# Fitting a nanobody to the loops of HupD

The site on HupD, a hydrogenase expression/formation protein from Pseudomonadota, poses a mixed chemical problem. Greasy leucines, an isoleucine and a methionine sit near acidic side chains and glycine-rich loops with exposed backbone. A binder has to cover the hydrocarbon without burying polar groups that have no partner.

Target sequence: MAGLVPAIHAVPPRKAPDLWHGMDARIKSGHDGIRRPFILMDSQAMRIVVLGVGNILLSDEGIGVHAVNRLVELYDLPEEVEVIDGGTSGMDCLDQVSEADYLIIADCMRSKKEPGTITRLTDDQIPAFFKTRISPHQVGLSDMLGALNFHDMMPKNIVLYGVEPLSFDLSMEPTPIVGARLPELVELLAGELAEIGIAVAKKAA

Starting nanobody: QVQLVESGGGLVQAGGSLRLSCAASGFTVIDYPMAWYRQAPGKEREWVAAIAAGTDDTKYADSVKGRFTISRDNAKNTVYLQMNSLKPEDTAVYYCYVNVGSQYWGQGTQVTVSA

Folding the sequences together gives this model.
């Protein structure tokens, strides 16, 4: 695939933006080129949620769930990290996500790019993306975030990794094109945790 | 509220047959893809069979093709797994699965195939 790599790592400083109209939020990016040093978390525990979204019976729609399951298989994660399979909407995990310090989401995301394209969205980029309603699949995640915003319970920082799907046919496996990106997606999720200052150690093979 | 209840498991000799049932409530079985999984002692849960939403399209794991059949009865809101020519290797707890906004698993039903 010779397309553009649609990673967006820079986000303007968070303000109380109209971009979250109907989903008002107080999100800021931790990855816009600001160094997040090895942060000493020795005095306070953080709450970090890694959320996979999708339906594993529908090929590429399940890529986010596959990614978070694979992350748990490959890495020893500390107690402050909770990894969740959120189904197709995440609405049943509102309590776990509510007021988290970080929410890292893996999902499939139709944005009219080449299949397998990974896009990173943070903070204000997320509501701007959802305003177009490019994919009905995204309605559930948008509803979850909107509910949190309405109740003033948004996570402090949100990152969304979206993978462009090829197919939602009945299949327990992603398509070859999307599935080939799974190792990279898993490493991107682990990298987000490392950027926060979380010790992320691979399990002994 | 979504609920899945499996039944029909039991002890059977190799070569025998069983039919598992998954009674669903809180959603309509034809509207969502559904699947059977199984977990043998000491092994990870593995997929067995799936049925598409809206059609009778089905998929099977290679280990069960030609022996197992997934189906549904929309009037009873129930999904079935017909298991024929059973082998000791089919011994496992069988789980019904659906994703209706969230993931839902049944409680599981034990299938034991004696040599």
């Amino acid at each position: 695939m010779a397309g553009l790599v649609p990673a967006i790592h820079a986000v303007p400083p968070r303000k109380a933006p109209d971009l979250w109209h109907g989903m008002d939020a107080r999100i800021k990016s931790g990855h816009d080129g600001i160094r997040r040093p090895f942060i000493l978390m020795d005095s306070q525990a953080m709450r970090i949620v890694v959320l996979g979204v999708g339906n594993i019976l529908l090929s590429d729609e399940g890529i986010g769930v596959h990614a978070v399951n694979r992350l748990v298989e490959l890495y020893d994660l500390p107690e402050e990290v909770e990894v969740i399979d959120g189904g197709t909407s995440g609405m049943d995990c509102l309590d776990q996500v509510s007021e988290a310090d970080y929410l890292i989401i893996a999902d499939c995301m139709r944005s009219k790019k080449e299949p397998g394209t990974i896009t990173r969205l943070t903070d204000d980029q997320i509501p701007a993306f959802f305003k177009t309603r490019i994919s009905p699949h995204q309605v559930g995640l948008s509803d979850m975030l909107g509910a949190l915003n309405f109740h003033d319970m948004m996570p402090k920082n949100i990152v969304l990794y979206g993978v462009e799907p090829l197919s939602f046919d009945l299949s327990m496996e992603p398509t070859p094109i999307v599935g080939a990106r799974l190792p990279e997606l898993v490493e991107l999720l682990a990298g987000e945790l490392a950027e926060i200052g979380i010790a992320v150690a691979k399990k002994a093979a | 509220q979504v609920q899945l209840v499996e039944s029909g498991g039991g002890l059977v000799q190799a070569g025998g047959s069983l039919r598992l049932s998954c009674a669903a409530s809180g959603f309509t079985v034809i509207d969502y893809p559904m699947a059977w999984y199984r977990q043998a002692p000491g092994k990870e849960r593995e997929w067995v069979a799936a049925i598409a939403a809206g059609t009778d399209d089905t998929k099977y794991a290679d280990s069960v093709k030609g022996r197992f059949t997934i189906s549904r009865d929309n009037a009873k809101n129930t999904v079935y797994l017909q298991m024929n020519s059973l082998k000791p290797e089919d011994t496992a707890v069988y789980y019904c699965y659906v994703n209706v906004g969230s993931q839902y698993w049944g409680q599981g039903t034990q299938v034991t195939v004696s040599a």

Numbering is sequential along each chain, with no antibody scheme. Every structure and every effect on binding here is computed, not measured. Each mutant is built on, and compared with, the best design so far, called the template.

## 1. Pro33Glu/Tyr97Leu/Ser102Thr

The call for these swaps is that predicted binding is down. Glu33 gains a hydrogen bond to target Asn55, and Thr102 preserves the one to target Asp92. However, Leu97 reaches only target Leu57, where tyrosine also covers Ile56, and binder Asn99 loses contacts with target Gly87 and Thr88. Thinner hydrophobic cover may contribute, though no swap is isolated.

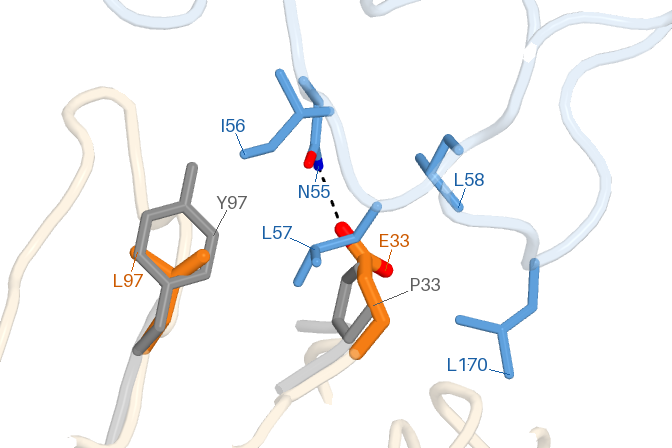
Pro33Glu and Tyr97Leu near target Asn55, Ile56 and Leu57, with old side chains gray, new ones orange and target residues blue. Here and below, any dashes link polar atoms that lie close in one sampled model; the text counts only contacts that most of the models share.

## 2. Gln103Ser

In the model, this swap is beneficial for binding. Serine, in CDR3, keeps glutamine's hydrogen bond to target Asp85 with less bulk. Binder Tyr37 now meets target Leu57 and binder Ala50 meets Met172, although Ala52's packing on target Leu170 and Asn99's bond to the Thr88 backbone fade. The shorter donor may let the hydrophobic surfaces settle together. This mutant becomes the template.

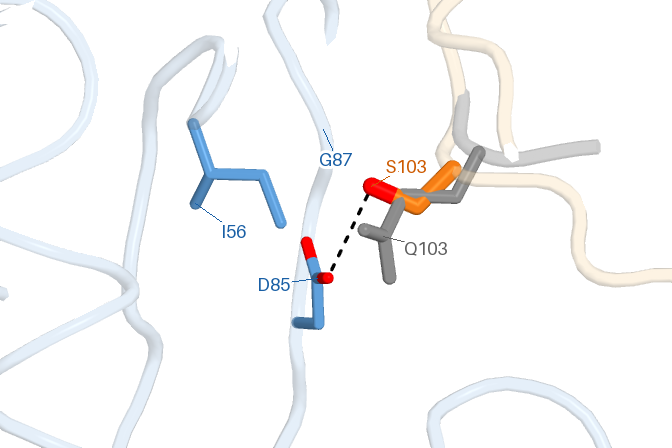
Gln103Ser beside target Ile56, Asp85 and Gly87.

## 3. Gly54Asp/Thr55Gly/Ser103Gln

With these swaps, predicted binding drops. Binder positions 54 and 55, in CDR2, make no steady contact before or after. Gln103 still bonds to target Asp85, but the pose shifts and the new Tyr37 and Ala50 contacts disappear. That fits a preference for serine at 103, although the CDR2 swaps could also matter.

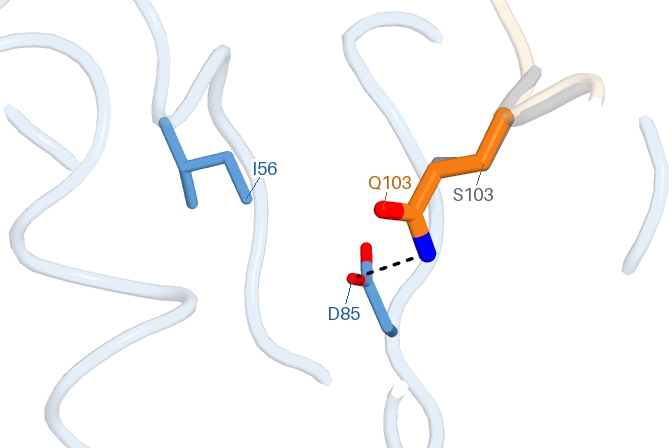
Ser103Gln near target Ile56 and Asp85, with the old binder laid onto the new pose.

## 4. Asp57Glu

My read on this prediction is that there is probably no real difference in affinity. The extra methylene lets this CDR2 residue rest against target Leu170, which aspartate only grazes. The added contact seems worth little by itself, and the template stands.

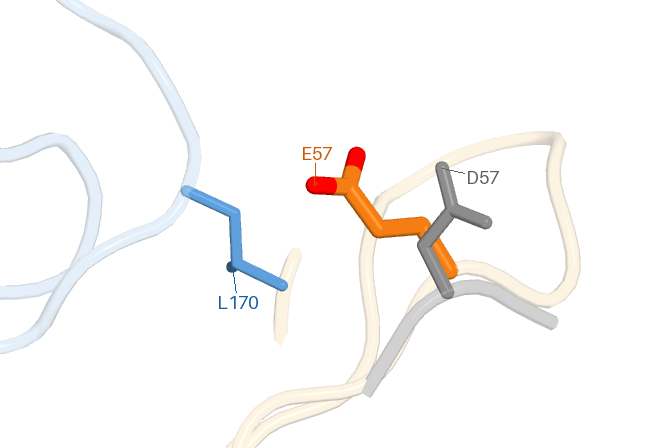
Asp57Glu beside target Leu170.

## 5. Ala35Asp/Lys59Tyr/Asn99Asp

These swaps give a computed affinity that is severely compromised. No reliable pose emerges, so only the old contacts can guide us. Binder Ala35 touches target Leu57, Lys59 lies against Leu170, and Asn99 hydrogen-bonds to Thr88 and the Gly54 backbone. A charge beside leucine could be costly, as could losing asparagine's amide donor, but the effects cannot be separated.

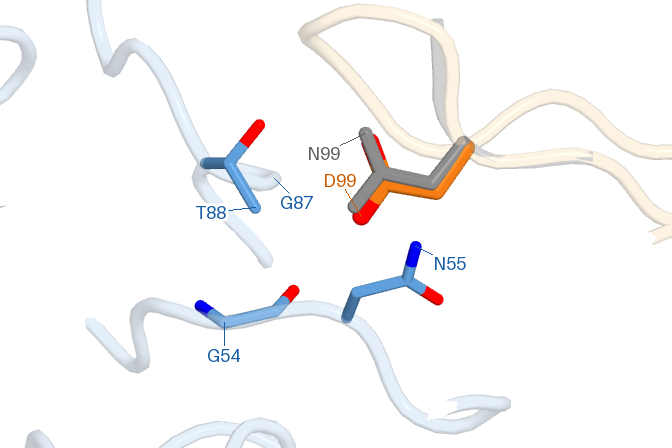
Asn99Asp, laid onto the template's pose, among target Gly54, Asn55, Gly87 and Thr88.

## 6. Ile51Met/Ser102His/Tyr104Lys

Here the call is that predicted binding is flat. Binder position 51 only brushes target Leu170 with either side chain. His102 keeps the hydrogen bond to target Asp92 and adds contact with Leu4, while Lys104 gives up tyrosine's bond to Asp92. Gains and losses may cancel, or these contacts may count for little. The template is unchanged.

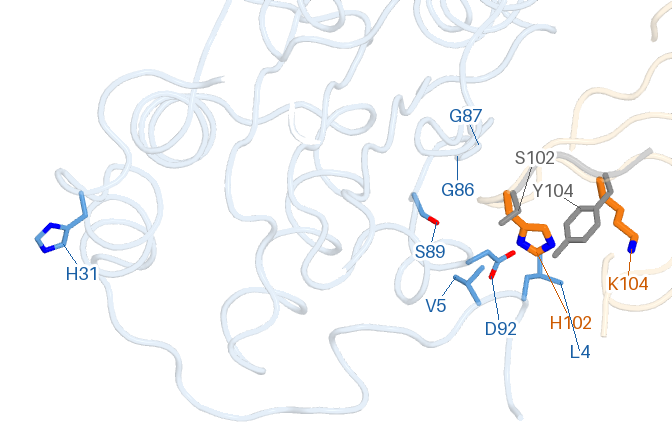
Ser102His and Tyr104Lys near target Leu4, Ser89 and Asp92.

## 7. Ala35Pro

This swap is predicted to be very harmful to binding. The alanine methyl sits against target Leu57, and with proline the model cannot place the nanobody confidently. Proline adds bulk and removes a backbone NH, so it may crowd the contact or distort the binder's strand.

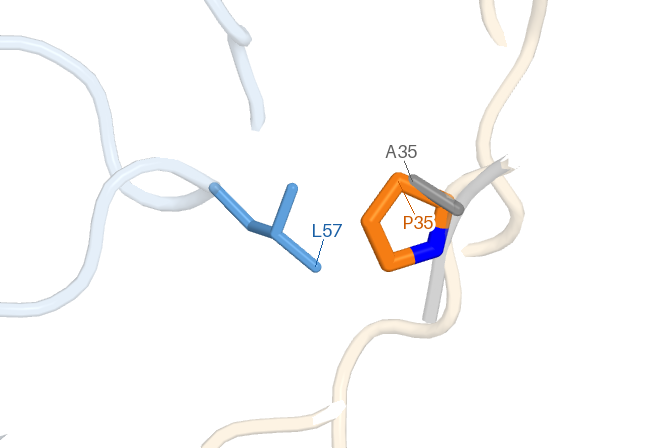
Ala35Pro beside target Leu57, laid onto the template's pose.

## 8. Ala35Thr

Given this swap, modelled binding drops steeply. Again there is no dependable pose. Threonine keeps the backbone NH, so proline's peculiar backbone cannot be the whole story at this position. Aspartate, proline and threonine are all larger than alanine, which suggests there is little room beside target Leu57.

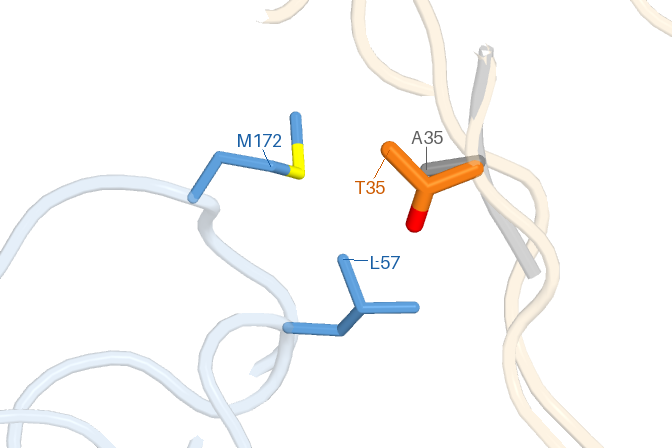
Ala35Thr near target Leu57 and Met172, laid onto the template's pose.

## 9. Thr58Gly

I read this one as a probable loss in predicted affinity. Binder Thr58 only skims target Leu170, and glycine makes no steady contact. So small a change at the interface hardly explains the result. Glycine may instead loosen the strand that carries binder Lys59.

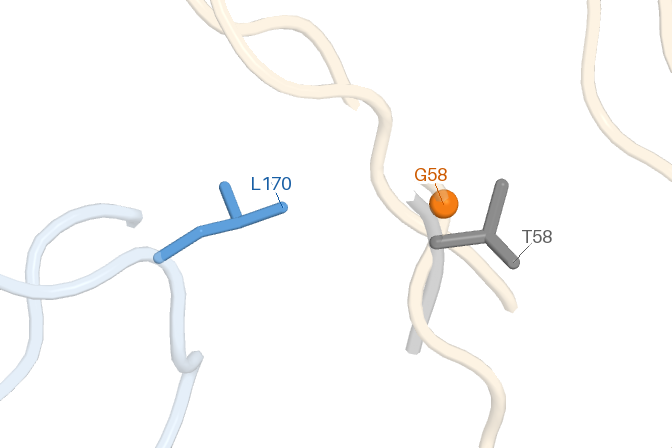
Thr58Gly near target Leu170.

## 10. Tyr97Asp

Introduced into the binder, this swap badly compromises the expected affinity. The tyrosine ring covers target Ile56 and Leu57, and the mutant has no convincing pose. Aspartate presumably both removes that cover and puts a water-loving charge against hydrocarbon.

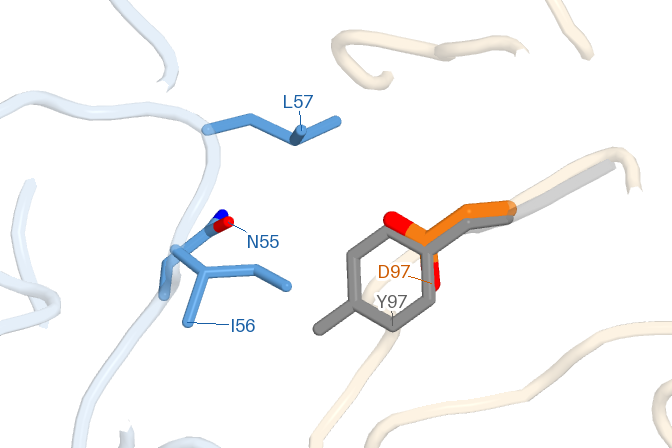
Tyr97Asp, laid onto the template's pose, near target Asn55, Ile56 and Leu57.

## 11. Ala50Leu/Lys59Val/Asn99Met

The call here is that computed binding is far down. Leu50 adds target Ser171 to alanine's contacts, and Val59 still touches target Leu170. Met99 lies against the target's loops but cannot reproduce asparagine's hydrogen bonds to Gly54 and Thr88. Binder Ser103 also loses target Asp85, and Tyr37 loses Leu57. The extra hydrocarbon seems a poor trade for those bonds, though the blame may be shared.

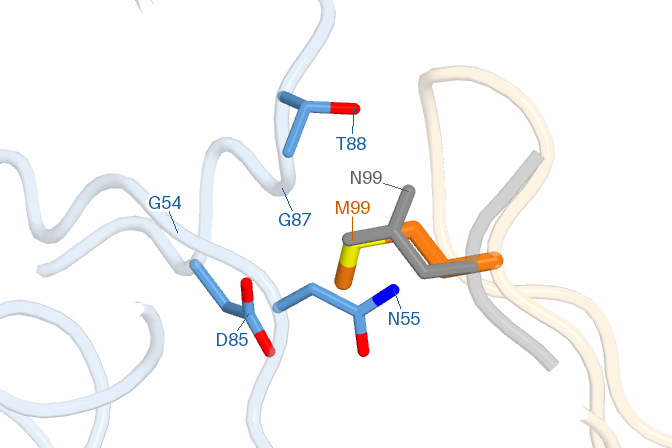
Asn99Met among target Gly54, Asn55, Gly87 and Thr88.

## 12. Gly101Ala/Ser103Glu/Tyr104Gly

For predicted binding, these swaps are strongly harmful. Binder Gly101 pairs backbone to backbone with target Thr88 and Ser89, whereas alanine loses that pairing, perhaps because its methyl prevents a close approach. Glu103 loses the bond to target Asp85, which it would be expected to repel, and Gly104 loses the bond to Asp92. Several CDR3 anchors go at once, so none can be singled out.

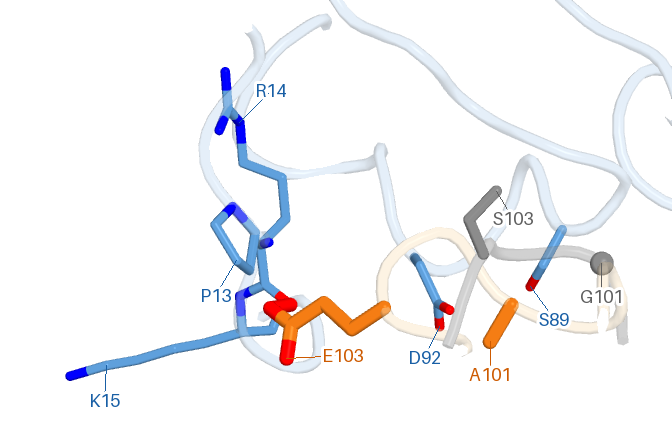
Gly101Ala and Ser103Glu near target Ser89 and Asp92, with the old binder laid onto the new pose.

## 13. Ala52Tyr/Tyr97Asp/Gly101Tyr

With these swaps, predicted binding falls sharply. The model finds no trustworthy pose. A ring at binder position 101 could obstruct the pairing with target Thr88 and Ser89, while Ala52 has little contact to lose. But Tyr97Asp alone already has this effect, so we learn little about either new tyrosine.

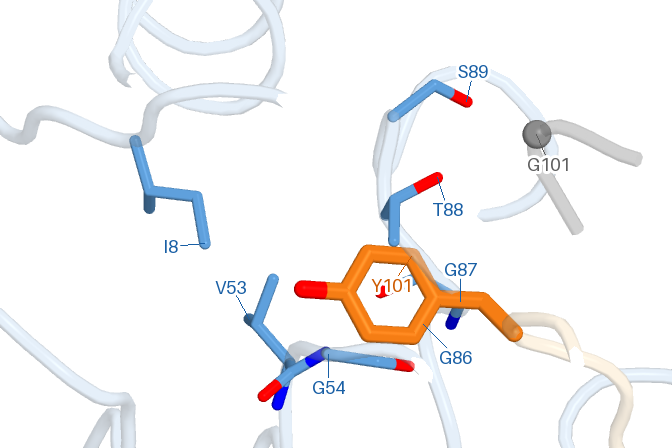
Gly101Tyr, laid onto the template's pose, near target Gly87, Thr88 and Ser89.

## 14. Ile51Val

My read is that computed affinity probably does not change. The pose shifts, but valine, like isoleucine and methionine, scarcely reaches target Leu170. This binder position appears tolerant among these hydrophobic residues, and the template keeps isoleucine.

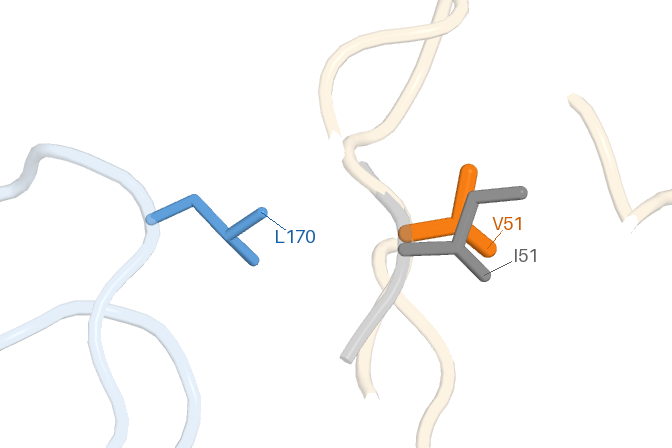
Ile51Val near target Leu170.

## 15. Ala35Gly/Asp57Glu/Ser102Gly

Together, these swaps give an improved predicted affinity. Gly35 only brushes target Leu57, Glu57 rests on target Leu170, and Gly102 surrenders serine's hydrogen bond to target Asp92. The pose shifts, and binder Tyr37 gains contact with target Ile56. Since Asp57Glu alone makes little difference, one or both glycines may let the binder seat better, but neither is tested separately. This mutant becomes the template.

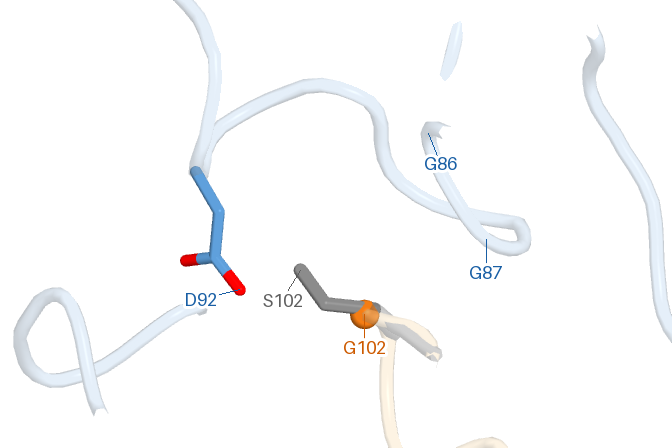
Ser102Gly near target Gly86, Gly87 and Asp92, with the old binder laid onto the new pose.

## What HupD wants from a binder

The best design carries Ala35Gly/Asp57Glu/Ser102Gly/Gln103Ser. It is predicted to bind far better than the starting nanobody, with a confidently modelled interface.

Final sequence: QVQLVESGGGLVQAGGSLRLSCAASGFTVIDYPMGWYRQAPGKEREWVAAIAAGTDETKYADSVKGRFTISRDNAKNTVYLQMNSLKPEDTAVYYCYVNVGGSYWGQGTQVTVSA

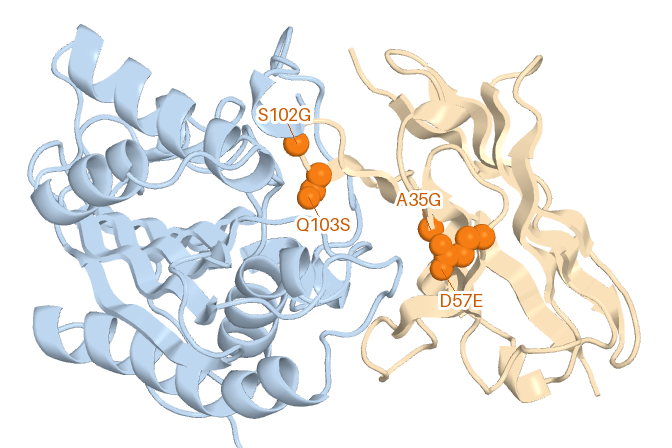
The final complex, with the target pale blue, the binder pale orange and the side chains that differ from the start as orange spheres.

The predictions favor broad nonpolar cover over the target's Ile56, Leu57 and Leu58. Binder Pro33, Tyr37, Tyr97 and Trp105 provide it, with the clearest evidence for Tyr97. Position 35 should stay tiny, as alanine or glycine. A second patch, target Leu170 and Met172, is covered by binder Trp47, Ala50, Ala52, Glu57 and Lys59, with Thr58 best left in place.

Against the target's polar loops, the favored designs use small, well-placed hydrogen-bonding groups. Binder Asn99 bonds to target Gly54 and Thr88, Gly101 pairs with the Thr88 and Ser89 backbone, and Ser103 offers a short donor to Asp85. Binder Tyr104 bonds to target Asp92, while a second bond to that acid from position 102 appears dispensable.

The predictions argue against bulk at binder position 35 and aspartate at 97. On weaker evidence from combined swaps, they also disfavor replacing Asn99 or Gly101, or pointing an acid at target Asp85.